# Mutating a minibinder against a putative bacterial quinol monooxygenase

A tyrosine flanked by small and nonpolar side chains marked the binding site on the target, a putative bacterial quinol monooxygenase. The binder was a three-helix protein of 75 residues. All structures and effects described here were computed, and none was measured.

Target sequence: MSEPSPNSTRQPDETFWRIEVEILPGKLEEFRALVRELIVSSRQEPGTLDYDWYFNANDTICHTYERYRNSEAVIAHATTFGATFAERFSQACRQIGLDVYGSPNEKATAILDAYNPRYFALRDGFHNSI

Starting binder: GESRRERRERREGERLAREVRRVLRNQPSMSDEEFDYYIAKAERFLRDQEGDPELRVFFLFGLANLRSIRRQRSR

Predicted structure:
Amino acid sequence: MSEPSPNSTRQPDETFWRIEVEILPGKLEEFRALVRELIVSSRQEPGTLDYDWYFNANDTICHTYERYRNSEAVIAHATTFGATFAERFSQACRQIGLDVYGSPNEKATAILDAYNPRYFALRDGFHNSI
Amino acid sequence: GESRRERRERREGERLAREVRRVLRNQPSMSDEEFDYYIAKAERFLRDQEGDPELRVFFLFGLANLRSIRRQRSR
């Protein structure tokens, strides 16, 4: 049994996810404005490590990549999103899927379950901290 | 510090959250009336109870998602 490497600084419940949404017809400008607001808001969250928004070629499908330091960071982001953005988000796009990677704790999963995700736990791999 | 009333309300909210999770997991087999029922219950929870902060967050997400799905079913 080997000891953790010096680069094993990742917290045990570091979590990232991908949301896939369809941008509703006629809502592209509203959606883009909302995404800009979300980025400004999320940049202030110390536990939100990555917060990236990817659009397909014709701007009808959007994917996110969102990485959170730990479950407390997930809950903090979800609290702000829920209070400020969730209803507006639902009016600009339709959720196609949510895939969650990592091992978020029970409180975080209770919240994430509102979007009916699939969960994928880490079995093997590495993370470069450079 | 949680009163008896606050504890009962929290347990009721937790039960409702489990029901909403089931609806969201089984949406193809759920009726429009069931969606309307749970939308109304989630709205009442958010209007009337302070509750556990994480539970409030769940319902903010859940209500937005329930409404989104319900709108799509009306097309």

The binder's third helix made most of the contacts. Its V57, F58 and F61 covered a largely nonpolar target patch that included A78, F81, I111, A114 and the tyrosine, Y115, while its R67 and R71 formed salt bridges with target E87. Each candidate was made from the running best, initially the starting binder, and compared with it.

## 1. E54F+F58W+F61A+A64D

E54F+F58W+F61A+A64D gave a large predicted loss and was discarded. No reliable pose emerged, so the new contacts were unknown. The mutations enlarged two side chains facing target I111, removed the ring lying against F81 and Y115, and put a charge beside A86. Any of these could have spoiled the fit.

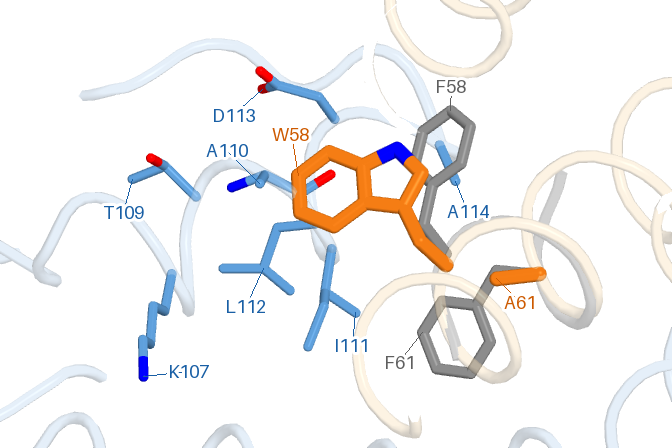
F61A and F58W overlaid on the earlier pose near target I111 and A114, with old side chains gray, new ones orange and target residues blue. The close-ups each come from a single predicted structure, whose polar contacts are dashed; the description keeps to bonds found in a majority of the models.

## 2. L60Q+N65R

L60Q+N65R was expected to enhance affinity and became the running best. Binder Q60 still touched target G82 and now hydrogen-bonded to the A83 backbone. The longer R65 kept the asparagine's contacts with target A114 and Y115 while reaching Q95 with a hydrogen bond. Elsewhere, the binder's A64 backbone gained a bond to target S90, and R21 lost one to A110. The added polar contacts plausibly helped, although the two mutations could not be credited separately.

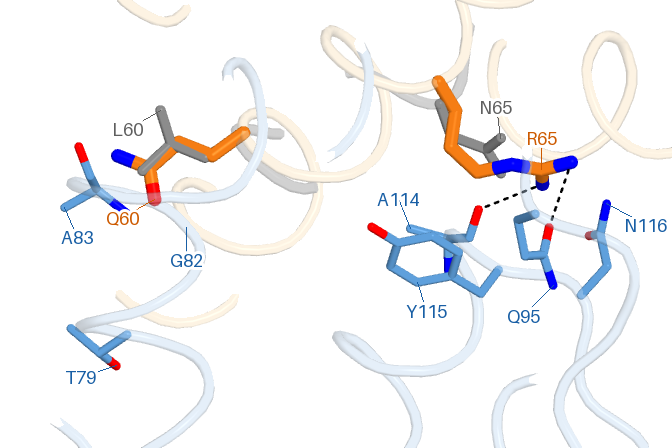
N65R and L60Q with target G82, A83, Q95, A114 and Y115.

## 3. Y37R

Y37R left predicted affinity essentially unchanged and was not kept. This position in the binder's second helix made no lasting contact with the target as either residue.

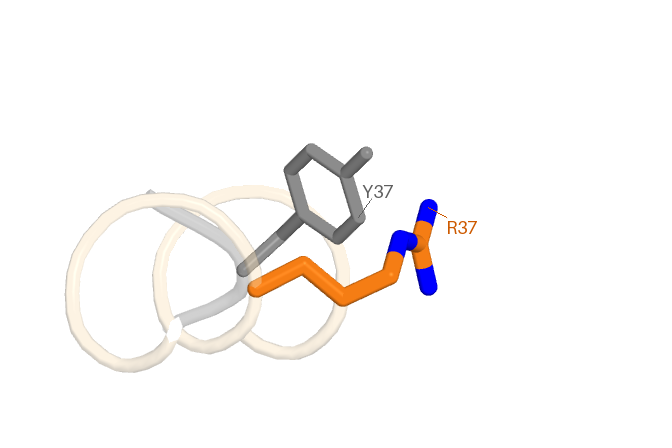
Y37R, with no target residue near enough to show.

## 4. E54L+R65Y+R67V+R71M

E54L+R65Y+R67V+R71M was expected to reduce affinity sharply and was dropped. Binder V67 and M71 lost hold of the target, removing the salt bridges to E87 and the arginine's hydrogen bonds to S90. Y65 rested against target Q95, Y115 and N116 without hydrogen bonding, and L54 touched K107 but no longer I111. Stripping away this polar network was the likely cause.

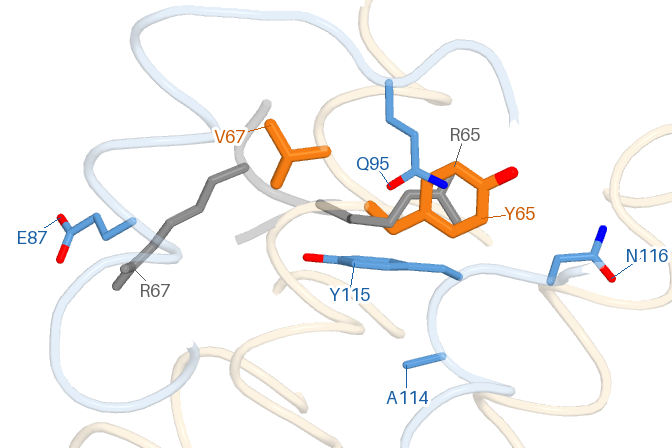
R65Y and R67V with target E87, Q95, Y115 and N116.

## 5. L24E+V57Q+F61W+R71N

A large predicted loss followed L24E+V57Q+F61W+R71N, which yielded no dependable pose and was set aside. Binder V57 had fitted against target A78, T79 and I111, a setting probably unsuited to polar glutamine. Tryptophan may have crowded position 61, and asparagine at 71 lacked the charge to pair with target E87.

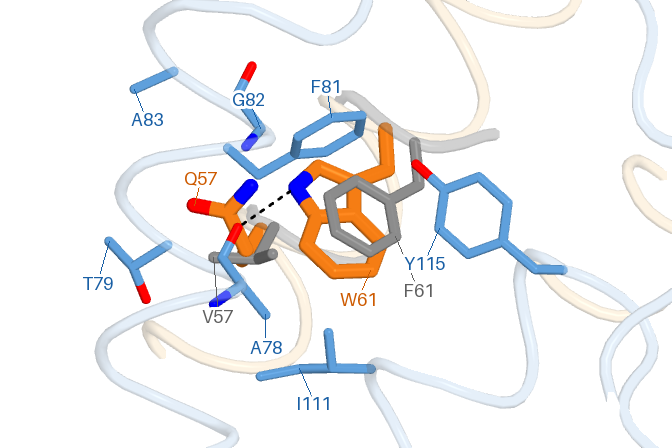
F61W and V57Q near target A78, T79, F81, I111 and Y115.

## 6. F58M+Q60R+F61L+R71N

F58M+Q60R+F61L+R71N produced a predicted loss, so the running best stood. Binder M58 extended its packing from target A114 to A110 and I111, whereas L61 retained only F81 and Y115. R60 lost the hydrogen bond to target A83, and N71 reached neither E87 nor S90. The missing polar contacts offered one explanation, but no mutation could be singled out.

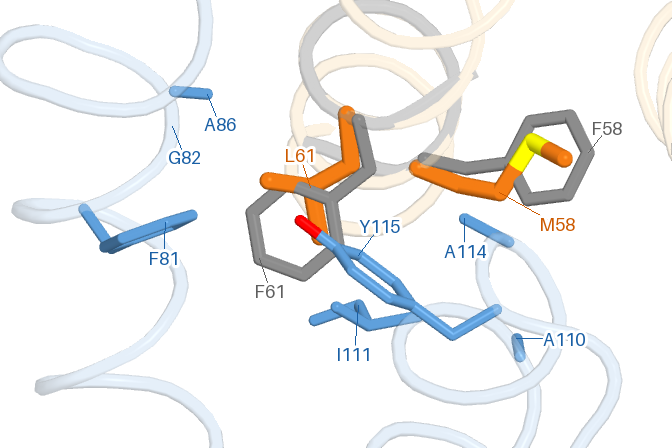
F61L and F58M with target F81, A110, I111, A114 and Y115.

## 7. E54W+Q60L

E54W+Q60L was expected to reduce affinity and was not adopted. Binder W54 bonded to the backbone of target K107 and touched A110, but lost I111. Leucine at 60 could not supply the hydrogen bond to target A83. Both binder phenylalanines, F58 and F61, also lost contact with target A114, suggesting that the helix had shifted.

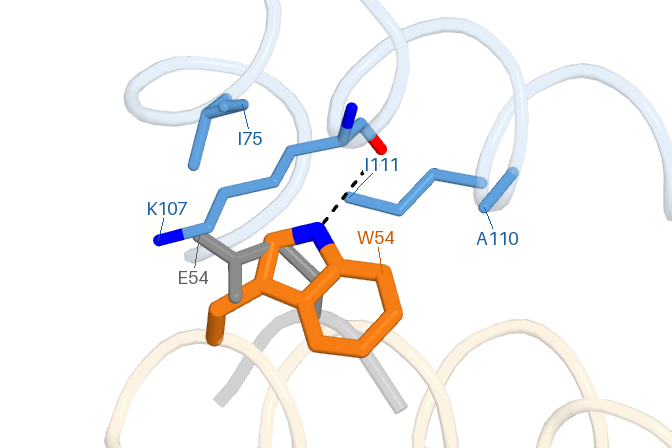
E54W with target I75, K107, A110 and I111.

## 8. A64M

A64M alone caused a large predicted loss and was discarded. The alanine had sat against target A86, with its backbone bonded to S90. Methionine reached further, touching F81, F89 and Y115 as well, but that bond disappeared, as did the binder's Q60 bond to A83 and F61 contact with A114. The larger side chain probably wedged the helix out of its close fit.

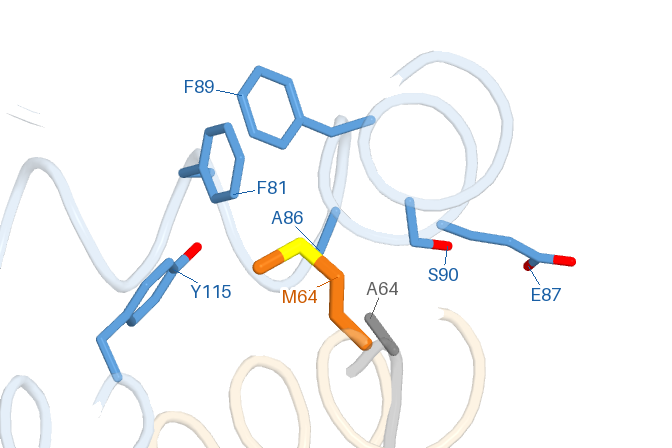
A64M with target F81, A86, F89, S90 and Y115.

## 9. R25Q+A64K

R25Q+A64K was expected to reduce affinity greatly, gave no trustworthy pose and was dropped. Binder R25 had only grazed target N116. The likelier cause was therefore the long, charged lysine in the tight space beside target A86, consistent with the methionine result.

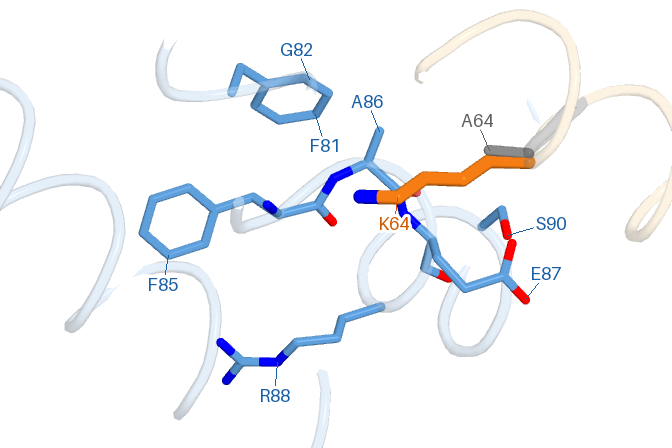
A64K overlaid on the earlier pose near target F81, A86 and S90.

## 10. F61L

F61L on its own brought a predicted gain and was carried forward. The leucine kept target F81, A114 and Y115 but gave up A78, G82 and I111, so the extent of contact did not explain the result. A smaller hydrophobic side chain may have fitted more comfortably. The loss in candidate 6 thus appeared to stem from the accompanying mutations or their combination with this one.

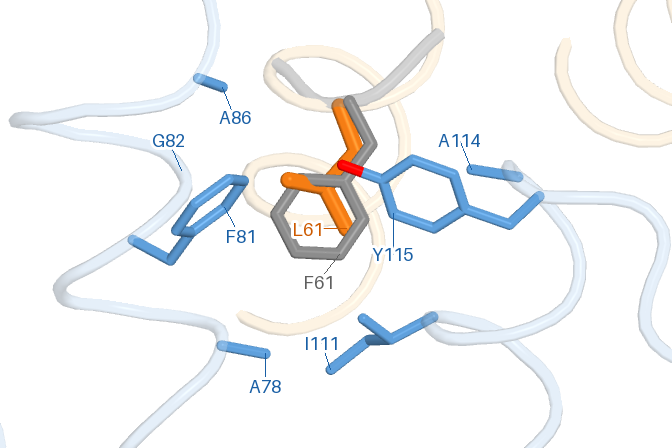
F61L with target A78, F81, G82, I111, A114 and Y115.

## 11. R73M

R73M made no appreciable difference to predicted affinity and was not retained. Neither side chain engaged the target from this position, late in the third helix. A salt bridge appeared between binder R21 and target D113 without evident benefit.

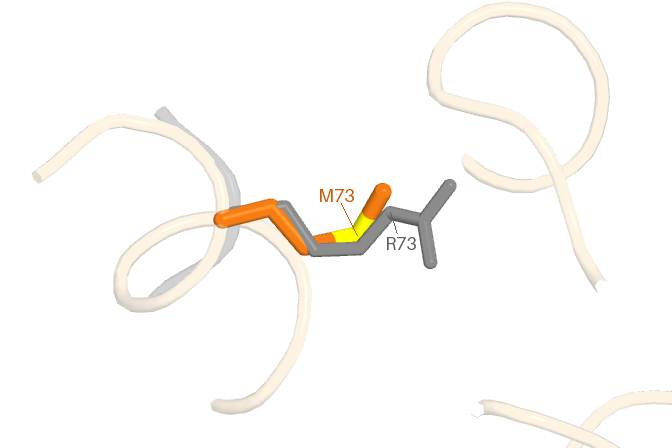
R73M, with no target residue close enough to draw.

## 12. Y37R+Q72E

Y37R+Q72E was predicted to be neutral, leaving the running best in place. Binder position 37 again stayed clear of the target. E72 lay against target R94 as the glutamine had, without forming a salt bridge. Binder R21 paired with target D113, while S68 lost its hydrogen bond to the S90 backbone.

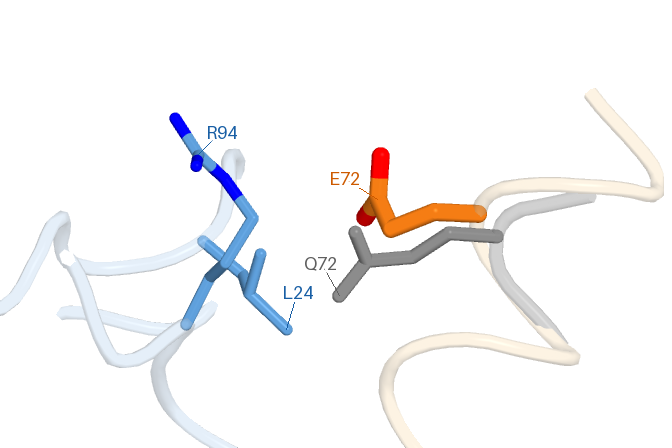
Q72E with target L24 and R94.

## 13. D32P

With D32P, predicted affinity stayed about level, and the mutation was not kept. Proline restricts the backbone, but this position in the binder's second helix had no stable target contact before or after.

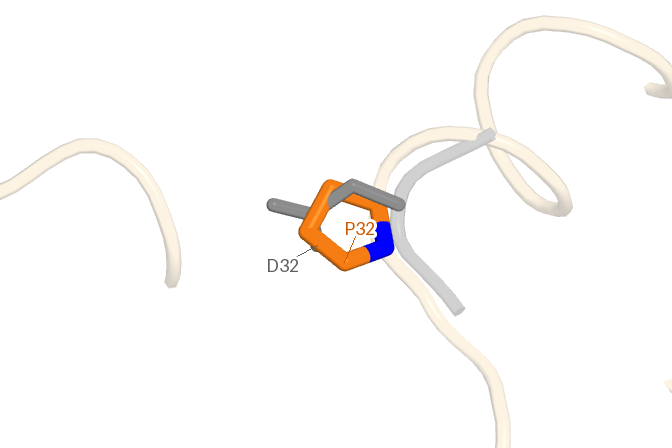
D32P, with no target residue within drawing distance.

## 14. R25M+Q72K

R25M+Q72K showed neither a predicted gain nor a loss and was set aside. Binder M25 packed against target N116, which the arginine had only brushed, and R21 again paired with D113. K72 placed a positive charge near target R94. These effects may have offset each other, or each may have been small.

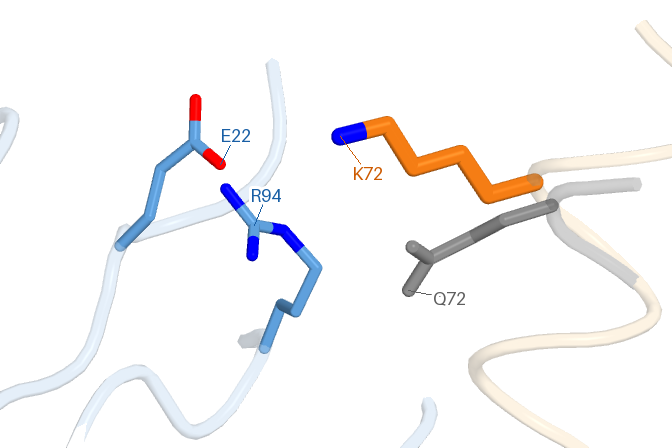
Q72K with target E22 and R94.

## 15. S29R

S29R was expected to leave affinity much as it was and was not adopted. Even the long arginine found no consistent target partner from this position in the binder's first helix.

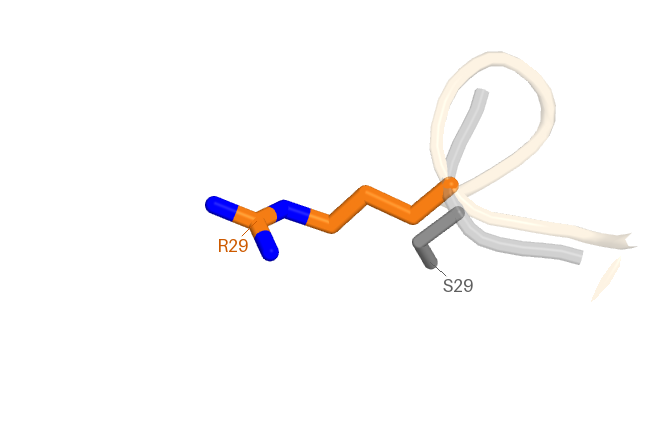
S29R, with no target residue nearby to show.

## 16. L24Y

L24Y led to a predicted loss and was discarded. Binder L24 had only skimmed target A114 and N116, whereas tyrosine packed against both and hydrogen-bonded to the A114 backbone. Binder R65 lost its own bond to that backbone, suggesting that the tyrosine displaced a more useful interaction.

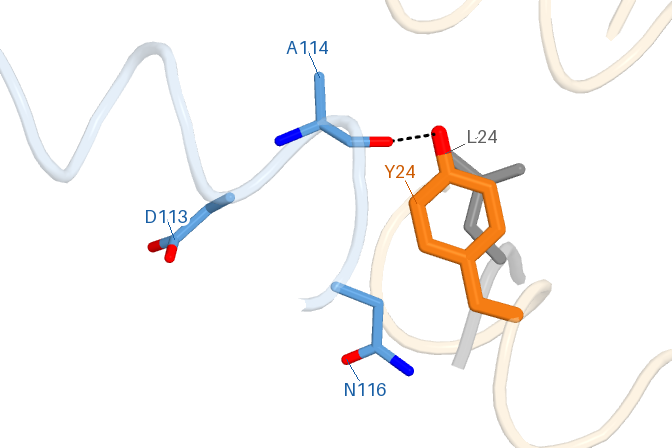
L24Y with target D113, A114 and N116.

## 17. R22D+G51P+P53V+Q72E

R22D+G51P+P53V+Q72E was expected to enhance affinity and became the running best. Binder V53 added a hydrophobic contact with target I75 that the proline had lacked, and E72 now formed a salt bridge with R94. Binder E54 also reached target A110, and R21 paired with D113. D22 and P51 made no lasting target contact, although proline might have stiffened the loop before the third helix. Since Q72E had brought no predicted gain in candidate 12, any contribution from it probably depended on the other mutations.

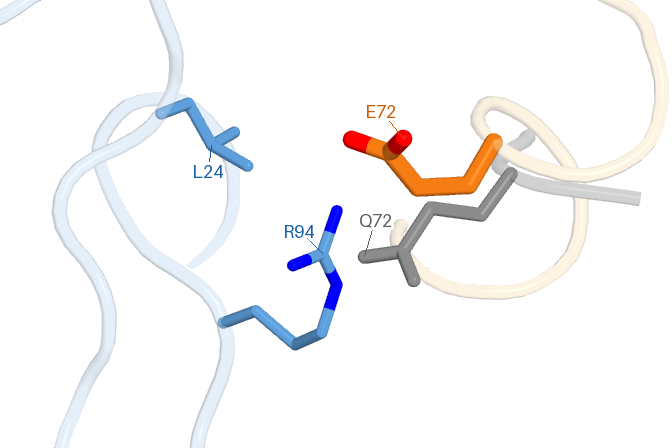
Q72E with target L24 and R94.

## 18. A64N+E72Y

A64N+E72Y resulted in a predicted loss and was not kept. Binder N64 touched target A86 and E87, but its backbone no longer bonded to S90. Y72 lay against target R94 without the salt bridge. Crowding at 64 would agree with earlier candidates, although the lost charge pair may also have contributed.

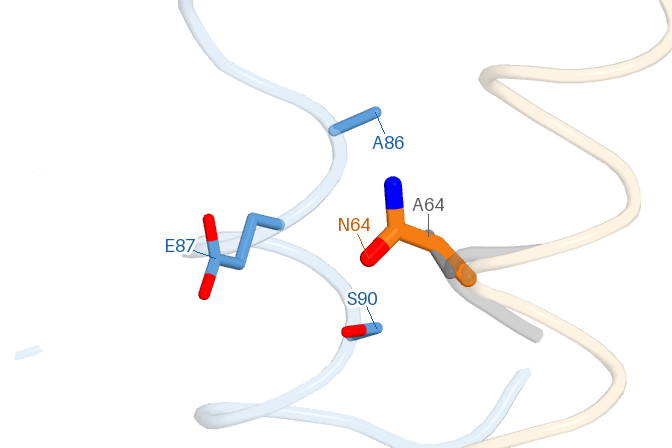
A64N with target A86, E87 and S90.

## Final design and target preferences

Candidate 17 was the overall best, with a confidently modelled interface and a large predicted gain over the starting binder. It carried R22D+G51P+P53V+L60Q+F61L+N65R+Q72E.

Final binder: GESRRERRERREGERLAREVRDVLRNQPSMSDEEFDYYIAKAERFLRDQEPDVELRVFFQLGLARLRSIRRERSR

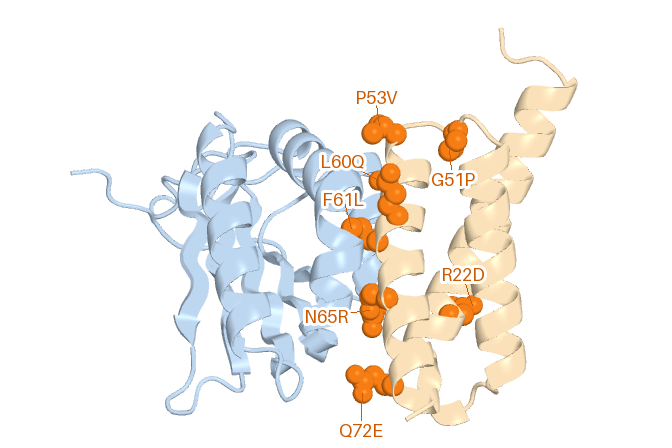
The final complex, with the target pale blue, the binder pale orange and side chains that differ from the start as orange spheres.

The predictions favored a closely seated third helix with modestly sized hydrophobic side chains against the target's nonpolar patch. Binder V53 met target I75, V57 met A78, T79 and I111, and F58 lay on D113 and A114. At 61, facing target F81 and A114, leucine was preferred to phenylalanine. Position 64, against target A86, appeared to need a very small residue, since every candidate that replaced its alanine showed a predicted loss.

Around this core, the predictions favored polar side chains, though the evidence came from combined mutations. Binder Q60 lay beside target G82, R65 hydrogen-bonded to Q95, N116 and the A114 backbone, R67 and R71 paired with E87, S68 and R71 bonded to S90, and E72 paired with R94. Changes at binder positions 29, 32, 37 and 73 mattered little. The predictions argued against bulk at 64, tyrosine at 24 and removal of the interface arginines, and candidates with an aromatic residue at 54 also fared poorly. Added contacts were disfavored where they came at the cost of existing backbone hydrogen bonds.